Biochemist: The target is a bacterial DUF7660 domain-containing protein: MIPYDKEIKSKADFLTFLTLYNQDLKSCPEEWSNRDLPSFLDALKEWIEDMEQYYINTKQEVPLDISWKVLSDMLMAARVYE

The starting antibody Fv has heavy (HC) and light (LC) chains, each numbered sequentially: VH: QVQLQESGPGLVKPSETLSLTCTVSGGSVLTARETVGWIRQPPGKGLEWIGSINDDGFSKYNPSLKSRVTISVDTSKNQFSLKMNSMTAADTAVYYCARFERLTVDDDDGVRVTYIGYWGQGTLVTVSS VL: QSALTQPPSVSGAPGQRVAISCTGSSAFIDDGYDVHWYQQLPRTAPKLLIYGANNQASGVPDRFSGSQSGTSASLVITGLQPEDEADYFCQSRDKKNRDHVFGTGTKVTVL

Folding the sequences together gives this model.
């Protein structure tokens, strides 16, 4: 439910994303599978282990480094990845 | 009423690739809270989860199969698929497509349970020369 | 090497009670809601019977019930009927890896 643009290219874009991200947790906590720090960090680790497949599944180029866009993808996944 | 139906070849030669499709009717293949996937059952044996994928493109695979399995979704056709490379006789099984459902059982702790709400009827795939 | 172990078979006469155990480690069973149960009639797909340890799925007769305690779960069938002759599987998740795992399966025979 968090609207974010796949064109997150700058720090400013990412901070706007984080504002919406934090607001979503406050307003829609039931949409978050991982709402405590341990489960969130576990989901983040597990998703990062397999993240190349996400980019393949969504027909994107597999990233070599962490950009602002990739960081936002990690955060979006960590809230719901099971 | 959501229904799932497998389609694909019943016979595959050793070393070849299995390709199966699951067609969803009575609803969308994926909603924001649902995951689809595949389970198999060798004749006379138990059930084995192969893998799953959700509408965000997050996929997860049984570690023993991960190197040769791909699950994909085609929302325009209301379908999802399984590809499994390098088939052997050990891969002979009934293959089920499935739709997982989840329930939050404790909102404060965020405890969720995930179970298979819908099963396809299954399709036998035999690997034989 | 199954993470969830069930007895291979159980049997009973019509009207009797049978119980099927599903045993794992705390990695699979520990919070009271972990285990789901499926019935597989001969030559058919499995169907959901019990979810979240003790909740009946829609349309499941009251004679099917489930429970979970410690690292073990149980499916109980009271008033056993001939149509209950089937294979029964428990299912949970690996808490660490979040994989779906099935029990070894139990064949119920009605005598």
């Amino acid at each position: 439910m968090i609207p974010y643009d796949k064109e997150i290219k700058s720090k400013a874009d990412f901070l706007t994303f984080l504002t919406l991200y934090n607001q979503d947790l406050k307003s829609c906590p039931e949409e978050w599978s991982n709402r405590d720090l341990p489960s969130f960090l576990d989901a983040l680790k597990e998703w990062i282990e397999d993240m190349e497949q996400y980019y393949i599944n969504t027909k994107q180029e597999v990233p070599l480094d962490i950009s602002w866009k990739v960081l936002s993808d990690m955060l979006m996944a960590a809230r719901v990845y099971e | 009423q959501v229904q799932l139906q497998e389609s694909g070849p019943g016979l595959v030669k050793p070393s070849e690739t299995l390709s199966l499709t699951c067609t969803v009717s009575g609803g969308s293949v994926l909603t924001a809270r649902e995951t689809v996937g595949w389970i198999r059952q060798p004749p006379g044996k138990g059930l084995e989860w192969i893998g799953s994928i959700n509408d965000d493109g997050f996929s997860k695979y049984n570690p023993s199969l991960k190197s040769r399995v791909t699950i994909s979704v085609d929302t325009s056709k209301n379908q999802f698929s399984l590809k499994m490379n390098s088939m052997t006789a050990a891969d002979t099984a009934v293959y089920y497509c499935a739709r997982f459902e989840r329930l939050t059982v404790d909102d404060d702790d965020g405890v969720r349970v995930t179970y298979i709400g819908y099963w396809g009827q299954g399709t036998l795939v035999t690997v034989s020369s | 090497q199954s993470a969830l172990t069930q007895p291979p078979s159980v049997s009973g006469a019509p009207g009797q009670r049978v119980a099927i155990s599903c045993t794992g480690s705390s990695a699979f069973i520990d919070d009271g809601y972990d285990v789901h149960w499926y019935q597989q009639l001969p030559r058919t797909a499995p169907k959901l019977l019990i979810y979240g340890a003790n909740n009946q799925a829609s349309g499941v007769p009251d004679r099917f019930s489930g429970s979970q305690s410690g690292t073990s779960a149980s499916l109980v069938i009271t008033g056993l009927q001939p149509e209950d002759e089937a294979d029964y599987f428990c299912q949970s998740r690996d808490k660490k890896n979040r994989d779906h795992v099935f029990g070894t399966g139990t064949k119920v025979t009605v005598l």

Structural biologist: All structures and outcomes here are computed predictions, with none confirmed by experiment.

Biochemist: The first candidate has isoleucine in place of HC Asp107 and serine in place of LC Lys96. What happens?

Structural biologist: HC Asp107 hydrogen-bonds through its backbone to target Arg35, while LC Lys96 grazes target Glu46. The pair is expected to reduce affinity greatly. No reliable pose emerges to show which substitution is responsible.

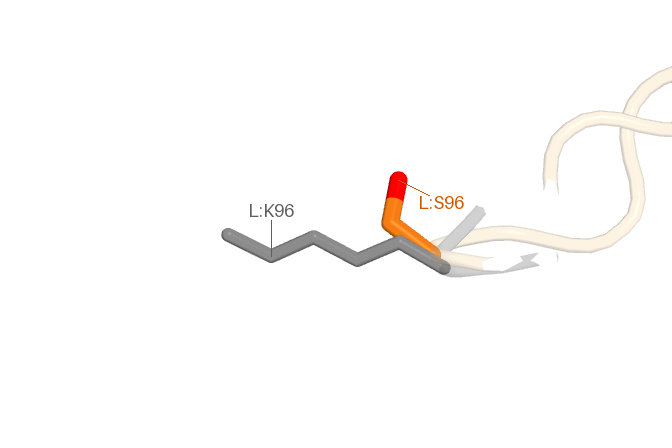
Serine (orange) in place of LC Lys96 (gray), overlaid on the baseline pose, with no target residue (blue elsewhere) near enough to draw. These views use one predicted model apiece and draw its polar contacts as dashes; the text follows the consensus of the predictions, so the two can differ.

Biochemist: What about leucine in place of HC Phe58 and serine in place of HC Arg102?

Structural biologist: HC Phe58, in CDR-H2, rests against target Trp47, Tyr54, Ala77, Val80 and Tyr81. HC Arg102, in CDR-H3, hydrogen-bonds to target Ser33 and salt-bridges target Glu82. The calculation disfavors this candidate. Leucine misses target Val80, serine holds no contact, and LC Arg98 loses its salt bridge to target Glu46. Reduced packing and lost charge pairing may both contribute.

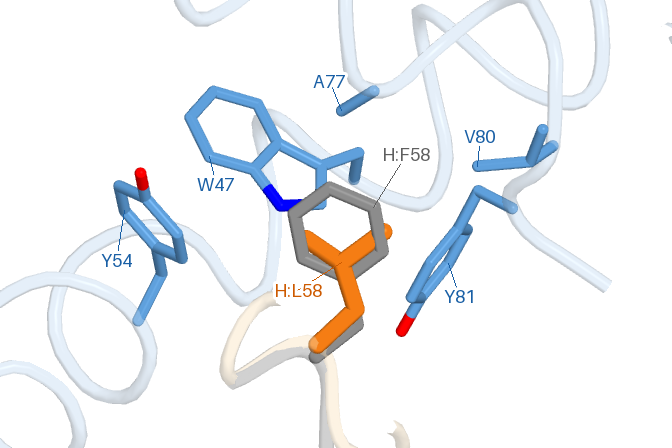
Leucine in place of HC Phe58, with target Trp47, Tyr54, Ala77, Val80 and Tyr81.

Biochemist: And phenylalanine in place of HC Arg33, with glutamate in place of HC Asp56?

Structural biologist: HC Arg33 brushes target Glu31, and HC Asp56 skims target Tyr54, Thr58 and Val80. These substitutions are expected to reduce affinity. The pose is uncertain, and such faint contacts don't explain the loss.

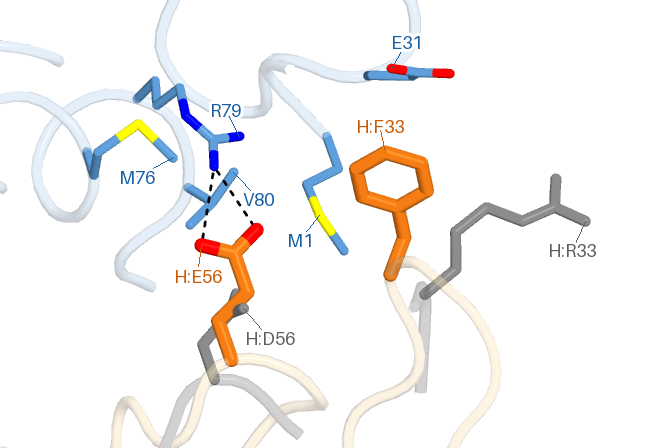
Phenylalanine in place of HC Arg33 and glutamate in place of HC Asp56, with target Glu31, Met76, Arg79 and Val80.

Biochemist: Suppose tyrosine goes in place of HC Ser59 and lysine in place of LC Arg98?

Structural biologist: The serine hydrogen-bonds to target Asn57. The arginine, in CDR-L3, salt-bridges target Glu46, touches target Glu82 and bonds to the target's Ser39 backbone. This candidate is strongly disfavored by the calculation and has no dependable pose. Tyrosine may crowd the site, or lysine may keep the charge without matching arginine's hydrogen bonding.

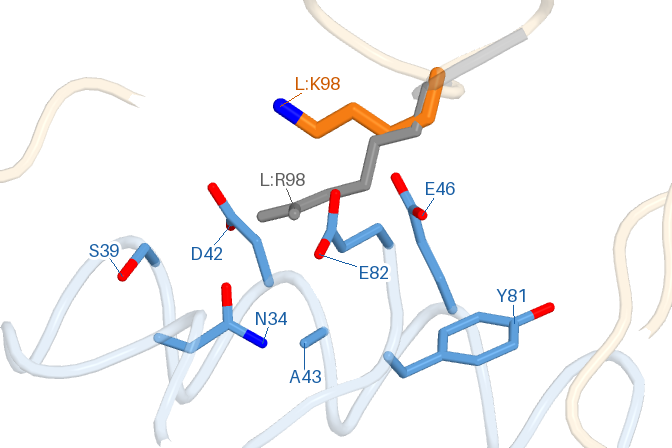
Lysine in place of LC Arg98, overlaid on the baseline pose, with target Ser39, Glu46 and Glu82.

Biochemist: How does valine in place of HC Phe58 fare alongside tyrosine in place of HC Asp108?

Structural biologist: The phenylalanine covers the target's aromatic patch, whereas the aspartate only grazes target Arg35. A large reduction in affinity is expected. The new contacts are unresolved, but short, branched valine probably covers that patch poorly.

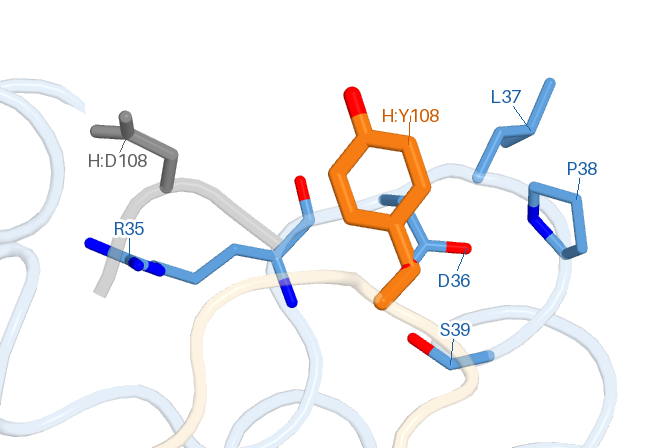
Tyrosine in place of HC Asp108, overlaid on the baseline pose, with target Arg35 through Ser39.

Biochemist: What of proline in place of HC Lys60 and leucine in place of HC Arg102?

Structural biologist: The lysine pairs with target Glu46 and leans on target Tyr81; the arginine engages target Ser33 and Glu82. The calculation heavily disfavors the change and gives no trustworthy pose. Removing positive charges opposite an acidic surface is a likely cause, and proline may also distort the backbone.

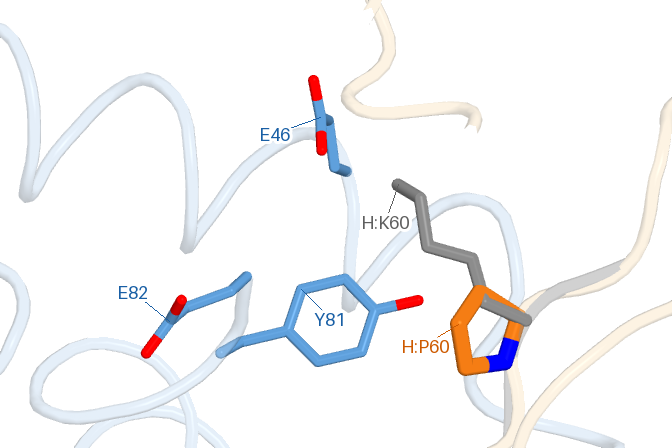
Proline in place of HC Lys60, overlaid on the baseline pose, with target Glu46, Tyr81 and Glu82.

Biochemist: And glutamine in place of HC Gly110, with lysine in place of LC Gly32?

Structural biologist: HC Gly110, in CDR-H3, scarcely reaches target Arg35, and LC Gly32 has no consistent contact. Together the substitutions are expected to enhance affinity, and both enter the baseline. Glutamine lies against target Asn34 and Arg35, hydrogen-bonding to the latter's backbone and to target Asp36, while the lysine finds no partner.

Salt bridges appear from HC Lys60 to target Asp50 and from HC Asp107 to target Arg35. HC Arg112 shifts its hydrogen bond from the backbone of target Glu30 to that of Trp32, and LC Arg93 loses packing against target Glu82. Glutamine's amide plausibly suits the target's polar loop, though its effect isn't isolated.

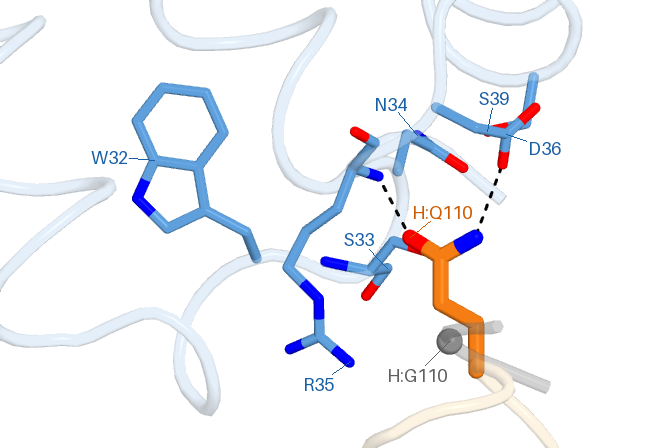
Glutamine in place of HC Gly110, with target Asn34, Arg35 and Asp36.

Biochemist: What happens with proline in place of HC Ile53 and arginine in place of HC Phe58?

Structural biologist: The isoleucine contacts target Asn57, and the phenylalanine sits on the aromatic patch. This pair is expected to reduce affinity sharply. With no settled pose, I can only suspect the cost of burying a charge, or proline disrupting CDR-H2.

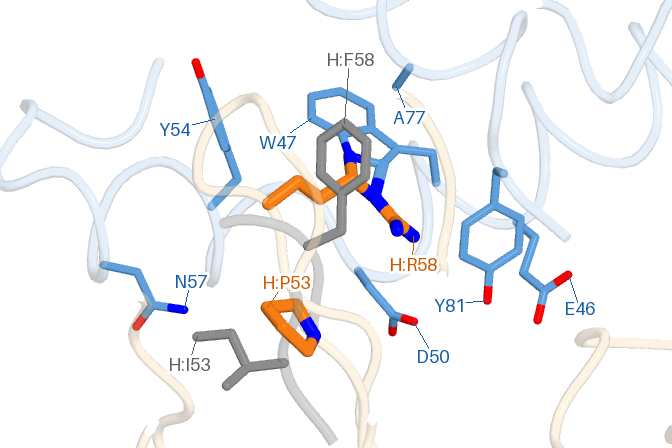
Arginine in place of HC Phe58 and proline in place of HC Ile53, with target Trp47, Tyr54, Asn57 and Tyr81.

Biochemist: How about proline in place of HC Asp107 and tryptophan in place of HC Asp108?

Structural biologist: HC Asp107 now touches target Glu30 and holds target Arg35 by a salt bridge and a backbone hydrogen bond. HC Asp108 merely brushes that arginine. The calculation strongly disfavors this candidate, leaving its placement uncertain. Proline has neither a charge nor a backbone NH, which could matter, as could tryptophan's bulk.

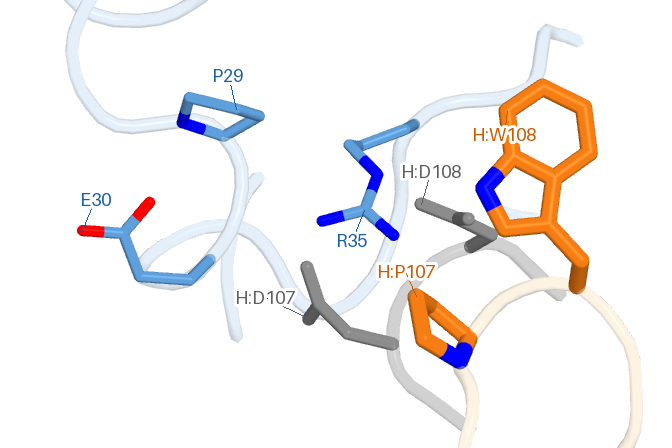
Proline in place of HC Asp107 and tryptophan in place of HC Asp108, overlaid on the baseline pose, with target Pro29, Glu30 and Arg35.

Biochemist: And histidine in place of HC Asp107, with asparagine in place of LC Arg93?

Structural biologist: The aspartate pairs with target Arg35, and LC Arg93 hydrogen-bonds to the target's Glu82 backbone. Greatly reduced affinity is expected. No clear pose results, but each substitution removes a charge that probably complements the nearby target surface.

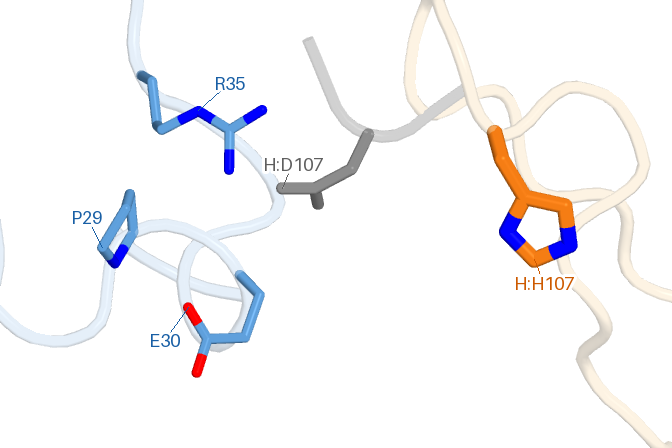
Histidine in place of HC Asp107, overlaid on the baseline pose, with target Pro29, Glu30 and Arg35.

Biochemist: What does tyrosine do in place of both HC Asp56 and HC Phe58?

Structural biologist: The aspartate skims target Tyr54, Thr58 and Val80; the phenylalanine contacts target Trp47, Tyr54, Ala77 and Tyr81. The calculation favors this candidate, which becomes the baseline. HC Tyr58 keeps those ring contacts and HC Tyr56 settles against target Val80, although HC Lys60 loses its bridge to target Asp50. Broader aromatic coverage of the hydrophobic patch may explain the pair's gain.

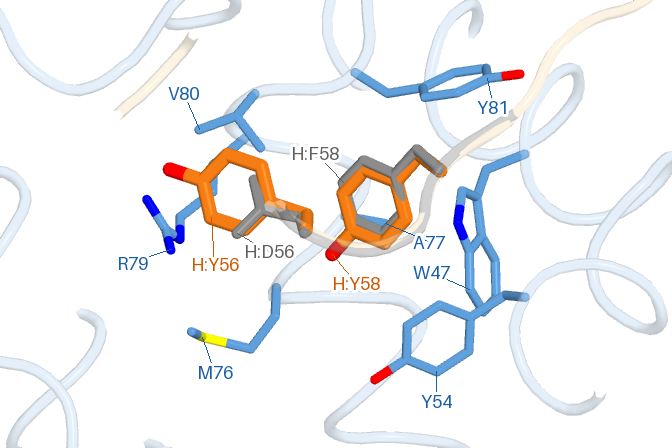
Tyrosines in place of HC Asp56 and Phe58, with target Trp47, Tyr54, Ala77, Val80 and Tyr81.

Biochemist: Suppose tyrosine goes in place of HC Asp106 and lysine in place of HC Arg112?

Structural biologist: The aspartate has no lasting contact. HC Arg112 bonds to the backbone of target Trp32 and Ser33, near the like charge of target Arg35. Expected affinity is about unchanged, so the baseline stays. Tyrosine finds no partner, lysine just grazes target Glu30, and LC Arg98 gains a salt bridge to target Glu46, perhaps offsetting the lost bonds.

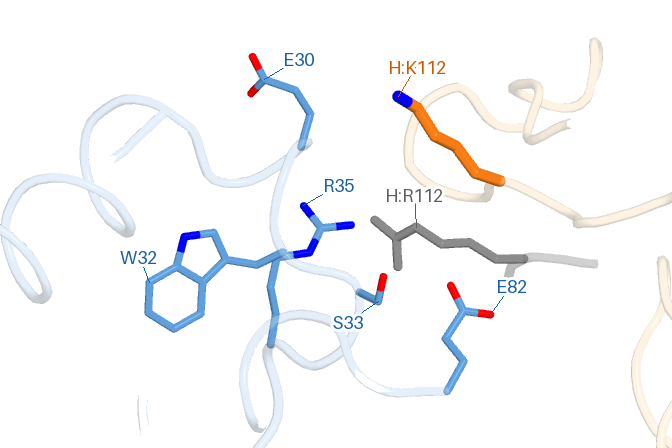
Lysine in place of HC Arg112, with target Glu30, Trp32, Ser33 and Arg35.

Biochemist: And lysine in place of HC Asp108, with asparagine in place of HC Arg112?

Structural biologist: The aspartate lightly touches target Arg35, and HC Arg112 has those same backbone bonds. The calculation shows no real preference, so neither substitution is kept. Lysine's backbone bonds to target Arg35, while asparagine retains only packing against target Ser33. The hydrogen bonds from HC Arg112 seem replaceable.

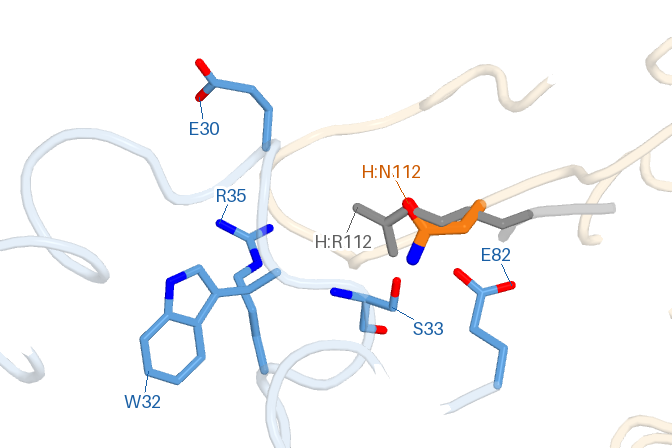
Asparagine in place of HC Arg112, with target Trp32, Ser33 and Arg35.

Biochemist: What about alanine in place of HC Ser59 and isoleucine in place of HC Asp108?

Structural biologist: The serine hydrogen-bonds to target Asn57, and the aspartate grazes target Arg35. This combination is expected to reduce affinity substantially. Alanine's backbone bonds to target Tyr81, and LC Arg98 bonds to the target's Ser39 backbone, but isoleucine holds no contact. Target Asn57 loses its bonds to HC positions 57 and 59, and HC Arg33 loses one to the target's Glu31 backbone. The missing serine hydroxyl is a plausible cause, though isoleucine may contribute.

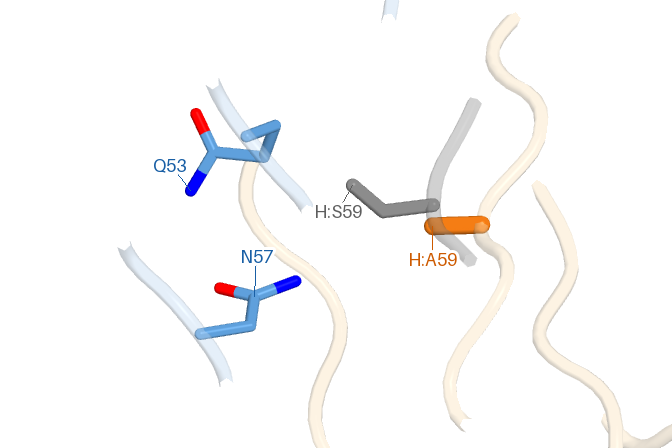
Alanine in place of HC Ser59, with target Gln53 and Asn57.

Biochemist: How about lysine in place of HC Ala32, leucine in place of HC Gly57 and alanine in place of LC Asp34?

Structural biologist: Of the old residues, only the glycine makes steady contact, a backbone hydrogen bond to target Asn57. The trio is favored by the calculation and joins the baseline. Leucine keeps that bond and nestles against target Asn57 and Thr58, lysine salt-bridges target Glu31 from CDR-H1, and alanine stays unengaged. LC Arg98 also gains a bond to the target's Ser39 backbone. Added packing and charge pairing may both help.

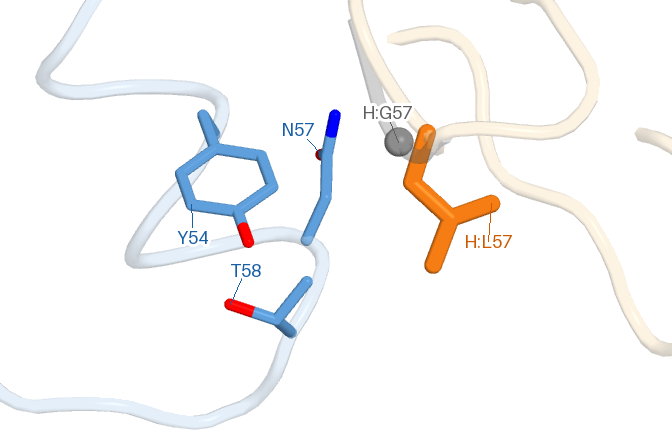
Leucine in place of HC Gly57, with target Tyr54, Asn57 and Thr58.

Biochemist: Which design is best overall?

Structural biologist: The one carrying HC Lys32, Tyr56, Leu57, Tyr58 and Gln110 with LC Lys32 and Ala34, a set expected to enhance affinity greatly over the start.

Its sequence is: VH: QVQLQESGPGLVKPSETLSLTCTVSGGSVLTKRETVGWIRQPPGKGLEWIGSINDYLYSKYNPSLKSRVTISVDTSKNQFSLKMNSMTAADTAVYYCARFERLTVDDDDQVRVTYIGYWGQGTLVTVSS VL: QSALTQPPSVSGAPGQRVAISCTGSSAFIDDKYAVHWYQQLPRTAPKLLIYGANNQASGVPDRFSGSQSGTSASLVITGLQPEDEADYFCQSRDKKNRDHVFGTGTKVTVL

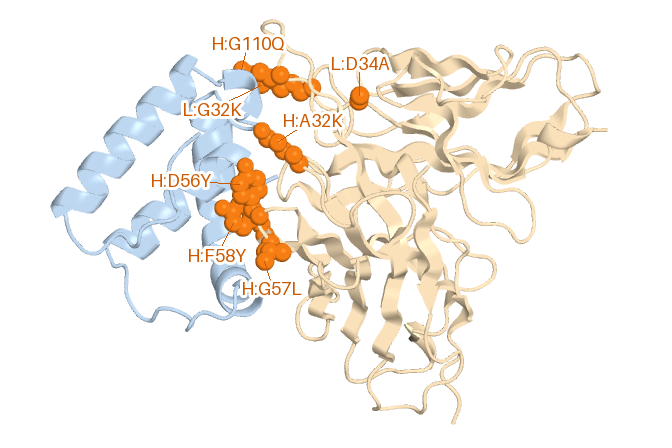
The final complex, with the target pale blue, the binder pale orange and the substituted side chains as orange spheres.

Biochemist: So what does this target want from a binder?

Structural biologist: The predictions favor aromatic rings at HC 56 and 58, covering target Trp47, Tyr54, Ala77, Val80 and Tyr81, with HC Leu57 and the small, polar HC Ser59 engaging target Asn57. Around that core they favor positive side chains: HC Lys32, Lys60 and Lys66 meet target Glu31, Glu46 and Asp50 respectively, while HC Arg102, LC Arg93 and LC Arg98 gather around target Glu82. Favored designs also carry HC Asp107 and Gln110, though neither remains among the final model's main contacts.

Since substitutions always come in combination, the cautions are inferences. The predictions favor avoiding nonaromatic residues at HC 58, replacements for HC Ser59 or Asp107, prolines at contact positions, and removal of the positive charges facing target Glu46 and Glu82.